Designing a minibinder for an NlpC/P60 family protein from Bacillota

Target sequence: MDPKIAEITRKYIGIPYRNAGRDLTGLDCLGLAYLFYQDFGIKIPDGDGREYSSKWVYEDPERYLRGIQKVGREVSFHEIQPLDFVYFRIGHYISHGGIMVDEHQFIHVLQNTRVHLTPMNWIWRRRLVGVRRFA

Starting binder: SALREIIRALLRRGLLSDDDAREFERLFRRVSRLAADDNDDNDDERLYILSQMASILAQVVRKLPAAEARRVDRRFSREIDRL

Backbone model:
């Protein structure tokens, strides 16, 4: 793992999930991505500026996708590299995202979890919808 | 189940602490109950639980020879398709 990525990763590990959370006391997947990339000088949208419930993806499943498509470019699954944003379908109704911290794992947070590292294994790869590169 | 047998074998070999083994078994019981209930609203909770179980295994897998690590990951992946 790149030393700077490792340092920034340690900053966010263990922060609890909070819907619409945007600080070090609580984050959701969008808040984590916004702050994580900001520490690398990469500015991504902080959502669409509208309030959202914990069930937002069920109500408007394309809202998540529309937000992340406004910046950067889509890359193929074979081109995944550190700092790429990976996004997933969870069941039929939840979209989720994380940031690759090396060739094998990403940092993310799910409801009722804390920020943690997860391998891009079979569980997650089968749910992988796409990859964005913001740099 | 094959997942519980994997964990117990790792525990016997001293590769997994008692606390981590107990947490894995607690998570396994919880995800098994959710899978049996088969409710659409359970998908997020099931994946959350599987993510925690994967985190426990990742700590142990880093201690294993590469071939054994791959075998453990493959068995874990296969078993979670059933949950």
């Amino acid at each position: 793992m790149d030393p700077k990525i490792a340092e920034i990763t340690r900053k966010y590990i263990g922060i609890p999930y909070r819907n619409a959370g945007r600080d070090l006391t609580g984050l959701d997947c969008l808040g984590l991505a916004y702050l994580f990339y900001q520490d690398f000088g990469i500015k991504i949208p902080d959502g669409d500026g509208r309030e959202y419930s914990s069930k937002w993806v069920y109500e408007d499943p394309e809202r998540y996708l529309r937000g992340i498509q406004k910046v950067g470019r889509e890359v193929s699954f074979h081109e995944i590299q550190p700092l790429d944003f990976v996004y997933f379908r969870i069941g039929h109704y939840i979209s989720h995202g994380g940031i690759m911290v090396d060739e094998h794992q990403f940092i993310h947070v799910l409801q009722n979890t804390r920020v943690h590292l997860t391998p891009m294994n079979w569980i997650w790869r089968r749910r992988l919808v796409g990859v964005r590169r913001f740099a | 189940s094959a997942l519980r047998e994997i964990i117990r074998a790792l525990l016997r070999r001293g590769l997994l602490s008692d606390d981590d083994a107990r947490e894995f078994e607690r998570l396994f019981r919880r995800v098994s109950r959710l899978a049996a209930d088969d409710n659409d609203d359970n998908d997020d909770e099931r994946l959350y639980i599987l993510s925690q179980m994967a985190s426990i295994l990742a700590q142990v897998v880093r201690k294993l020879p590469a071939a054994e690590a791959r075998r453990v990951d493959r068995r874990f992946s296969r078993e979670i398709d059933r949950l």

Every structure and every change in binding described here is a computed prediction, not a measurement.

Q: Consider the binder mutations L47->E/I80->V. Do they raise, lower, or preserve predicted binding?

A: They lower it, and no reliable complex emerges. In the starting binder, L47 on helix 3 rests against target I90, W124 and R127, while I80 on helix 4 meets target I123. Placing a charge in a largely greasy patch is probably costly, but the shorter valine may also matter. The starting binder remains the parent sequence, the best design so far.

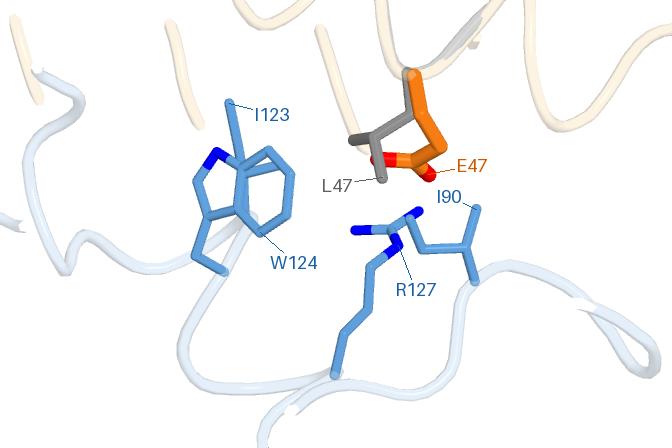
L47->E laid onto the parent's pose near target I90, W124 and R127, with the old side chain gray, the new one orange and target residues blue. Throughout, dashed lines are the polar contacts of just the one model drawn; some don't hold up in repeat predictions, and the text doesn't count them.

Q: Which direction does predicted affinity move with Y48->W/F76->M?

A: Downward, with no dependable pose. Y48, on helix 3, lies against target N112 and T113 and hydrogen bonds to the N112 backbone, whereas F76 on helix 4 has no consistent target contact. Tryptophan may be too bulky, or losing F76 may disturb the binder's own fold. Neither mutation is kept.

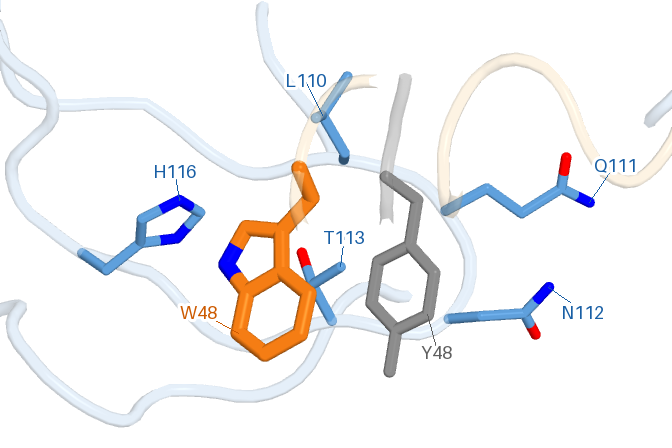
Y48->W beside target N112, T113 and H116.

Q: Explain how Y48->F changes modelled binding.

A: It leaves binding about as is. Removing the hydroxyl ends the hydrogen bond to target N112, but the ring still meets T113 and now reaches H116. The ring seems to matter more than that bond. The parent sequence keeps tyrosine.

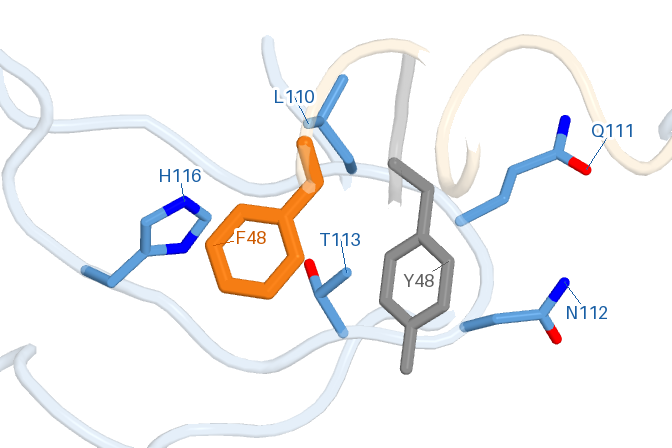
Y48->F beside target N112, T113 and H116.

Q: Consider Y48->R/S51->Y. Is predicted binding raised, lowered, or preserved?

A: It is lowered, and the binder finds no convincing placement. The variant gives up both the Y48 ring and the small S51, a helical turn away, which hydrogen bonds to target H116. Either the new charge or crowding by the new tyrosine could be responsible. Both mutations are dropped.

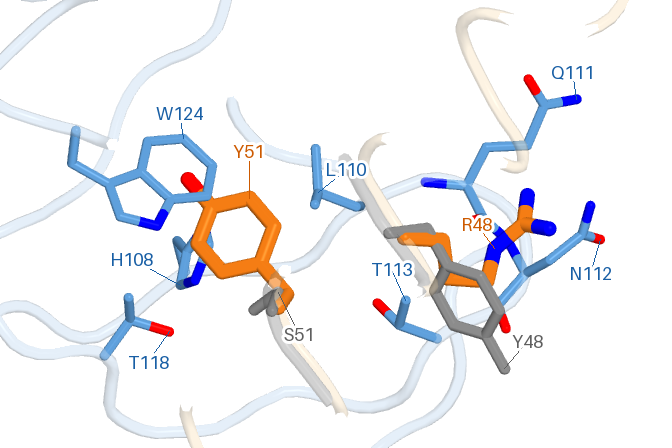
Y48->R/S51->Y laid onto the parent's pose near target L110, N112, T113 and W124.

Q: Which way does computed affinity move with D44->E?

A: Upward. D44, on helix 3, only grazes target I90, L110 and Q111. Glutamate settles against all of them and hydrogen bonds to the Q111 backbone. Its extra methylene apparently supplies the needed reach without changing the charge. This variant becomes the parent sequence.

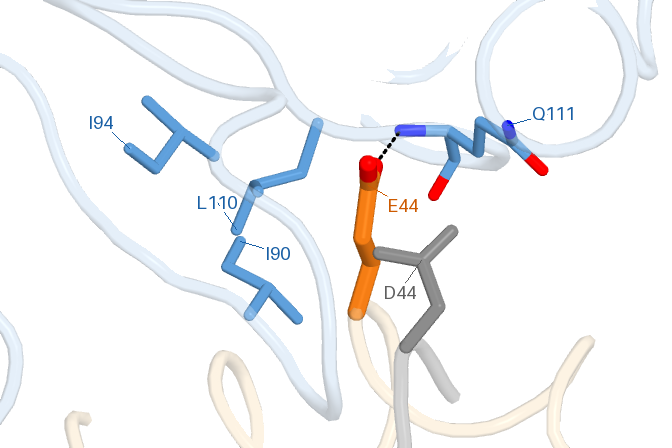
D44->E among target I90, L110 and Q111.

Q: With E44 in place, what does Y48->F do to predicted binding?

A: It leaves it essentially unchanged. In this parent sequence Y48 lies against target L110, T113 and H116, and phenylalanine does the same, again suggesting that the hydroxyl is dispensable. Y48 stays.

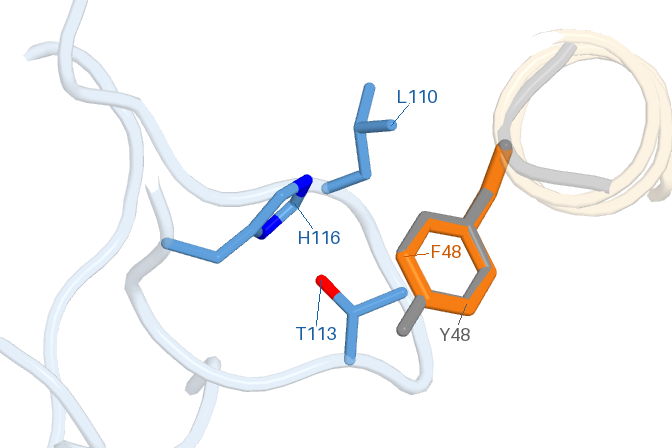
Y48->F beside target L110, T113 and H116.

Q: Consider S51->F. Does it raise, lower, or preserve modelled binding?

A: It lowers it sharply. S51 now hydrogen bonds to target W124. Phenylalanine can lean on W124 but cannot make that bond, and the binder shifts, separating E44 from target I90 and Y48 from target H116. The site seems too tight for a ring, so serine stays.

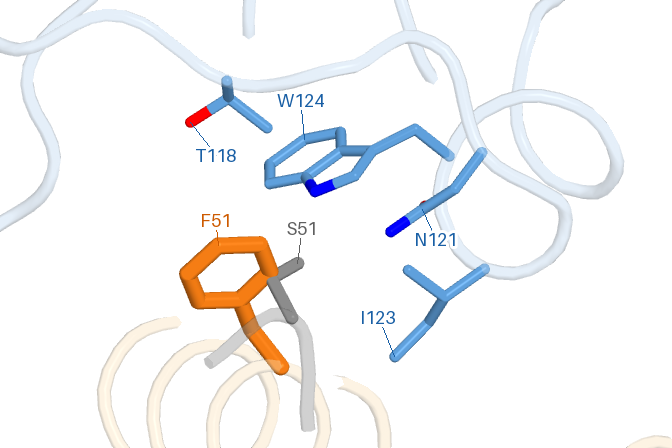
S51->F near target T118, N121 and W124.

Q: Which direction does predicted affinity take with E45->L/A54->G?

A: Downward. Both positions lie on helix 3 at the interface's edge. E45 brushes target N112, while leucine has no lasting contact. A54 skims target N121 and I123, and glycine only I123. Such faint contacts explain little, though glycine may destabilize the helix. The pair is discarded.

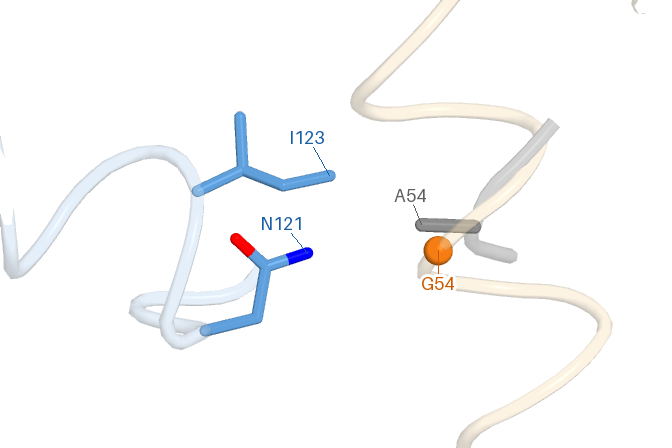
A54->G near target N121 and I123.

Q: Explain how L47->Y changes computed binding.

A: It erodes binding. Tyrosine keeps leucine's contacts with target I90, W124 and R127 and even hydrogen bonds to R127, but E44 loses its hold on I90. The larger ring probably disturbs the neighboring fit by more than the new bond repays. L47 stays.

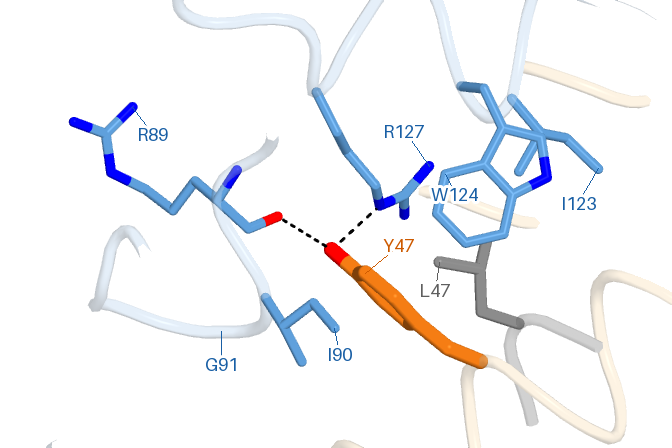
L47->Y among target I90, W124 and R127.

Q: Consider S77->A/D81->W on helix 4. Does predicted binding rise, fall, or hold?

A: It falls. Alanine touches target W122 just as serine does. Tryptophan also reaches W122, but gives up the salt bridge between D81 and target R126. That loss is the likelier cause, although the mutations come together. Neither is kept.

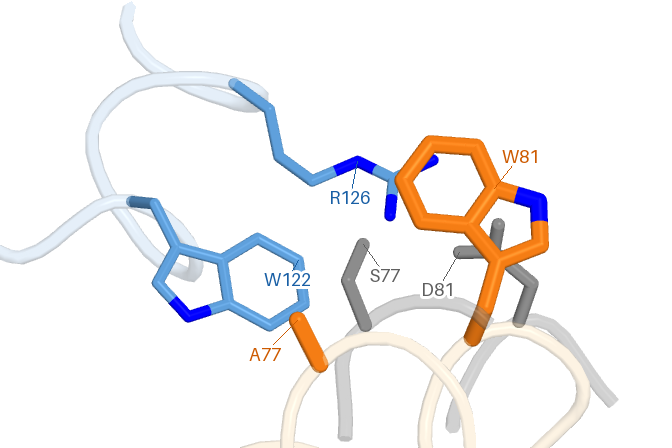
S77->A/D81->W beside target W122 and R126.

Q: Which direction does modelled affinity move with L47->F?

A: Steeply downward, with no reliable complex. As with tyrosine, a rigid ring seems ill suited to the space leucine fills among target I90, W124 and R127, so hydrophobicity alone is not enough. The parent sequence stands.

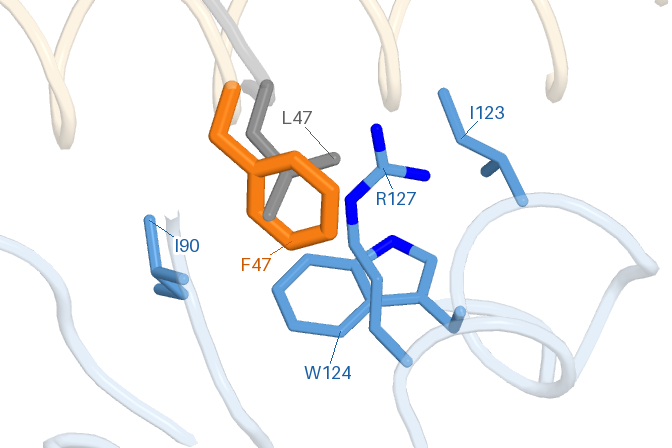
L47->F among target I90, W124 and R127.

Q: Explain how D81->F changes predicted binding.

A: It weakens binding. The salt bridge to target R126 gives way to a glancing contact. This single mutation supports the inference that position 81 contributes through its negative charge, and D81 is retained.

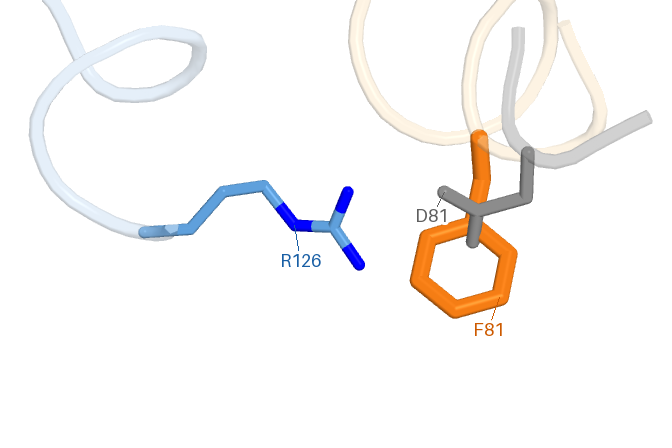
D81->F beside target R126.

Q: Consider D43->L. Does it raise, lower, or preserve computed binding?

A: It raises it. On helix 3, D43 grazes target I90 and G91, and leucine only grazes I90, so the contacts do not explain the gain. Leucine may favor the helix, or spare a charge from sitting beside nonpolar I90. This variant is the new parent sequence.

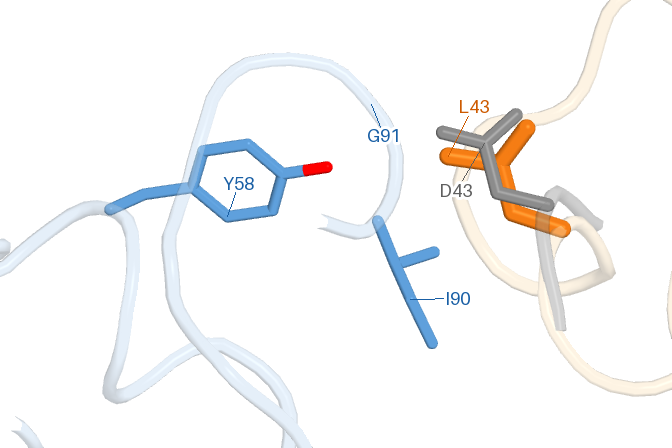
D43->L near target I90 and G91.

Q: Which way does predicted affinity move with Y48->Q?

A: Downward. Tyrosine spans target L110, T113 and H116, whereas glutamine holds only H116, to which it hydrogen bonds. S51 gains a hydrogen bond to target N121 and contact with W124, but E44 no longer rests against target Q111. The polar gains apparently cannot replace a broad ring. Y48 stays.

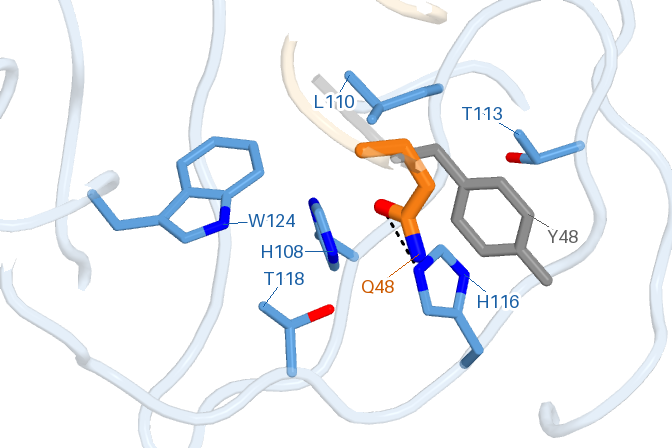
Y48->Q near target L110, T113 and H116.

Q: Explain how E45->Q/L50->V changes modelled binding.

A: It leaves binding roughly where it is. Glutamine brushes target Q111 and N112 much as glutamate does, and valine, also on helix 3, sits more firmly against target I123 than leucine. These edge positions seem tolerant of conservative changes. The parent sequence is unchanged.

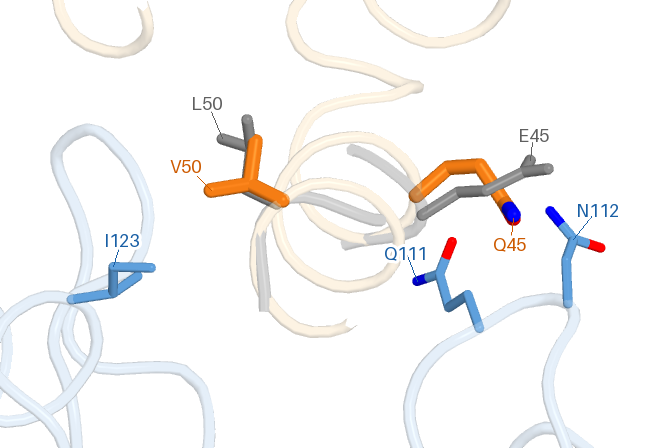
E45->Q/L50->V near target Q111, N112 and I123.

Q: Consider Y48->S. Is predicted binding raised, lowered, or preserved?

A: It is greatly lowered. Serine hardly reaches target L110 and T113 and misses H116. E44 also stops resting against target Q111, although S51 gains contact with target W124. The larger loss than with glutamine suggests that position 48 must fill space. The mutation is dropped.

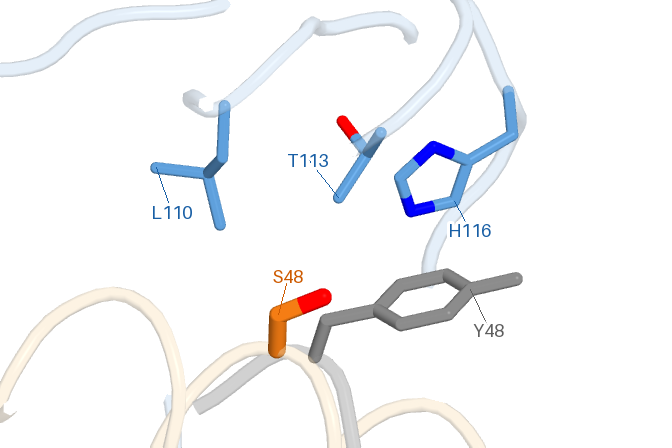
Y48->S near target L110, T113 and H116.

Q: Which direction does computed affinity move with L47->P?

A: Far downward, leaving no trustworthy pose. Proline lacks the backbone NH that a helix needs, so it probably distorts helix 3 while also removing leucine's fit against target I90, W124 and R127. L47 stays.

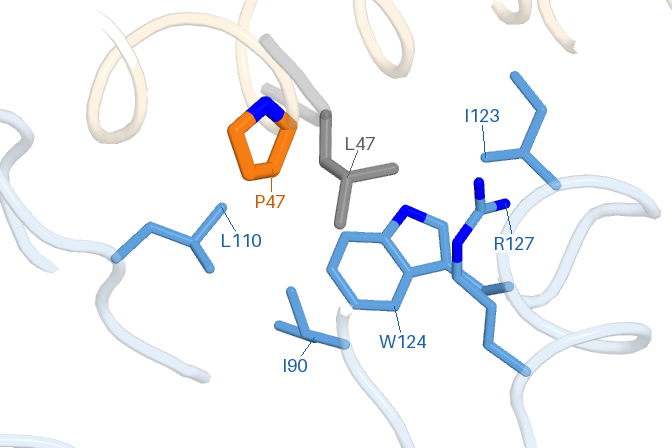
L47->P laid onto the parent's pose near target I90, W124 and R127.

Q: Explain how S77->R/I80->L changes predicted binding.

A: It boosts binding. Both new residues on helix 4 lie against target W122, as the old ones do, while position 80 lets go of target I123 and binder F76 leaves W122. The contacts offer no clear reason for the gain. Arginine may cover the tryptophan ring better, or leucine may suit the helix, but neither can be credited alone. Both enter the parent sequence.

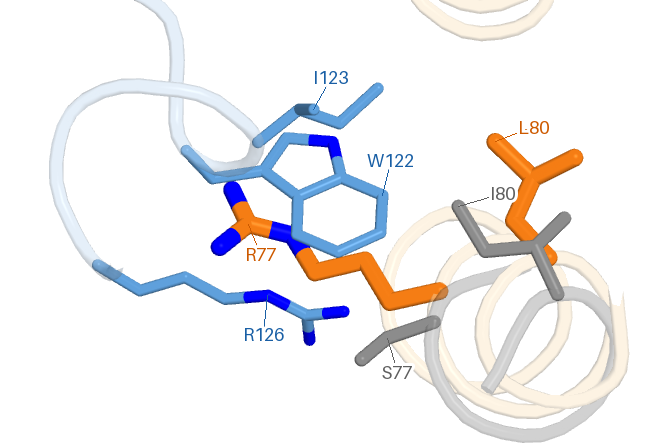
S77->R/I80->L near target W122, I123 and R126.

Q: Consider L47->V. Does it raise, lower, or preserve modelled binding?

A: It roughly preserves it. Valine keeps target W124 and R127 but loses I90. Binder Y48, L50 and S51 gain contact with target L110, I123 and W124 respectively, while L43 slips from target I90 and E44 from Q111. These adjustments appear to cancel, and leucine is retained.

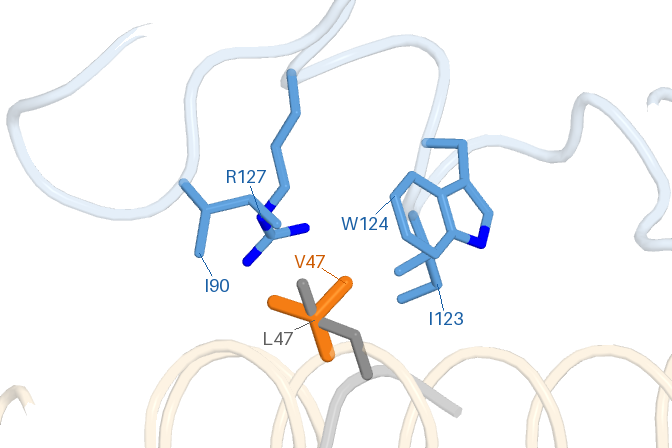
L47->V among target I90, W124 and R127.

The best design overall carries D43->L/D44->E/S77->R/I80->L. It is predicted to bind far better than the starting binder, with a confidently modelled interface.

Final binder: SALREIIRALLRRGLLSDDDAREFERLFRRVSRLAADDNDDNLEERLYILSQMASILAQVVRKLPAAEARRVDRRFRRELDRL

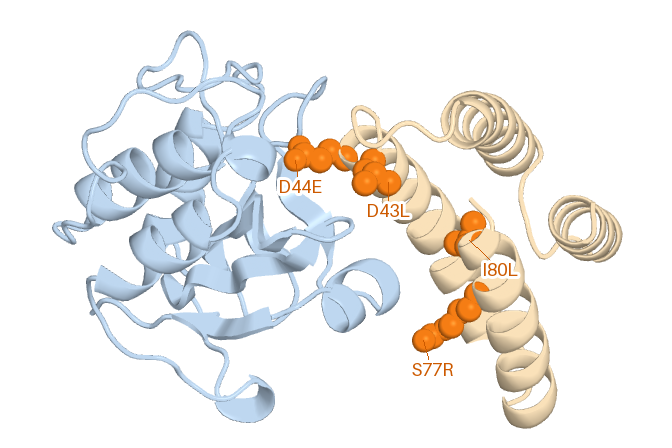
The final complex, with the target pale blue, the binder pale orange and the side chains that differ from the start as orange spheres.

For this target, the predictions favor an interface carried by helix 3 and supported by helix 4. On helix 3, they favor leucine over aspartate at 43, beside target I90, and a glutamate at 44 long enough to reach the target's Q111 backbone. Position 47 suits an aliphatic side chain, leucine or valine, against target W124 and R127. Position 48 suits tyrosine or phenylalanine across target T113 and H116, and position 51 a small serine that hydrogen bonds to target W124. On helix 4, they favor R77 and L80 as a pair against target W122, and aspartate at 81 opposite target R126.

The predictions disfavor aromatic rings or proline at 47, glutamine or serine at 48, a bulky ring at 51, and trading the salt bridge at 81 for an aromatic side chain.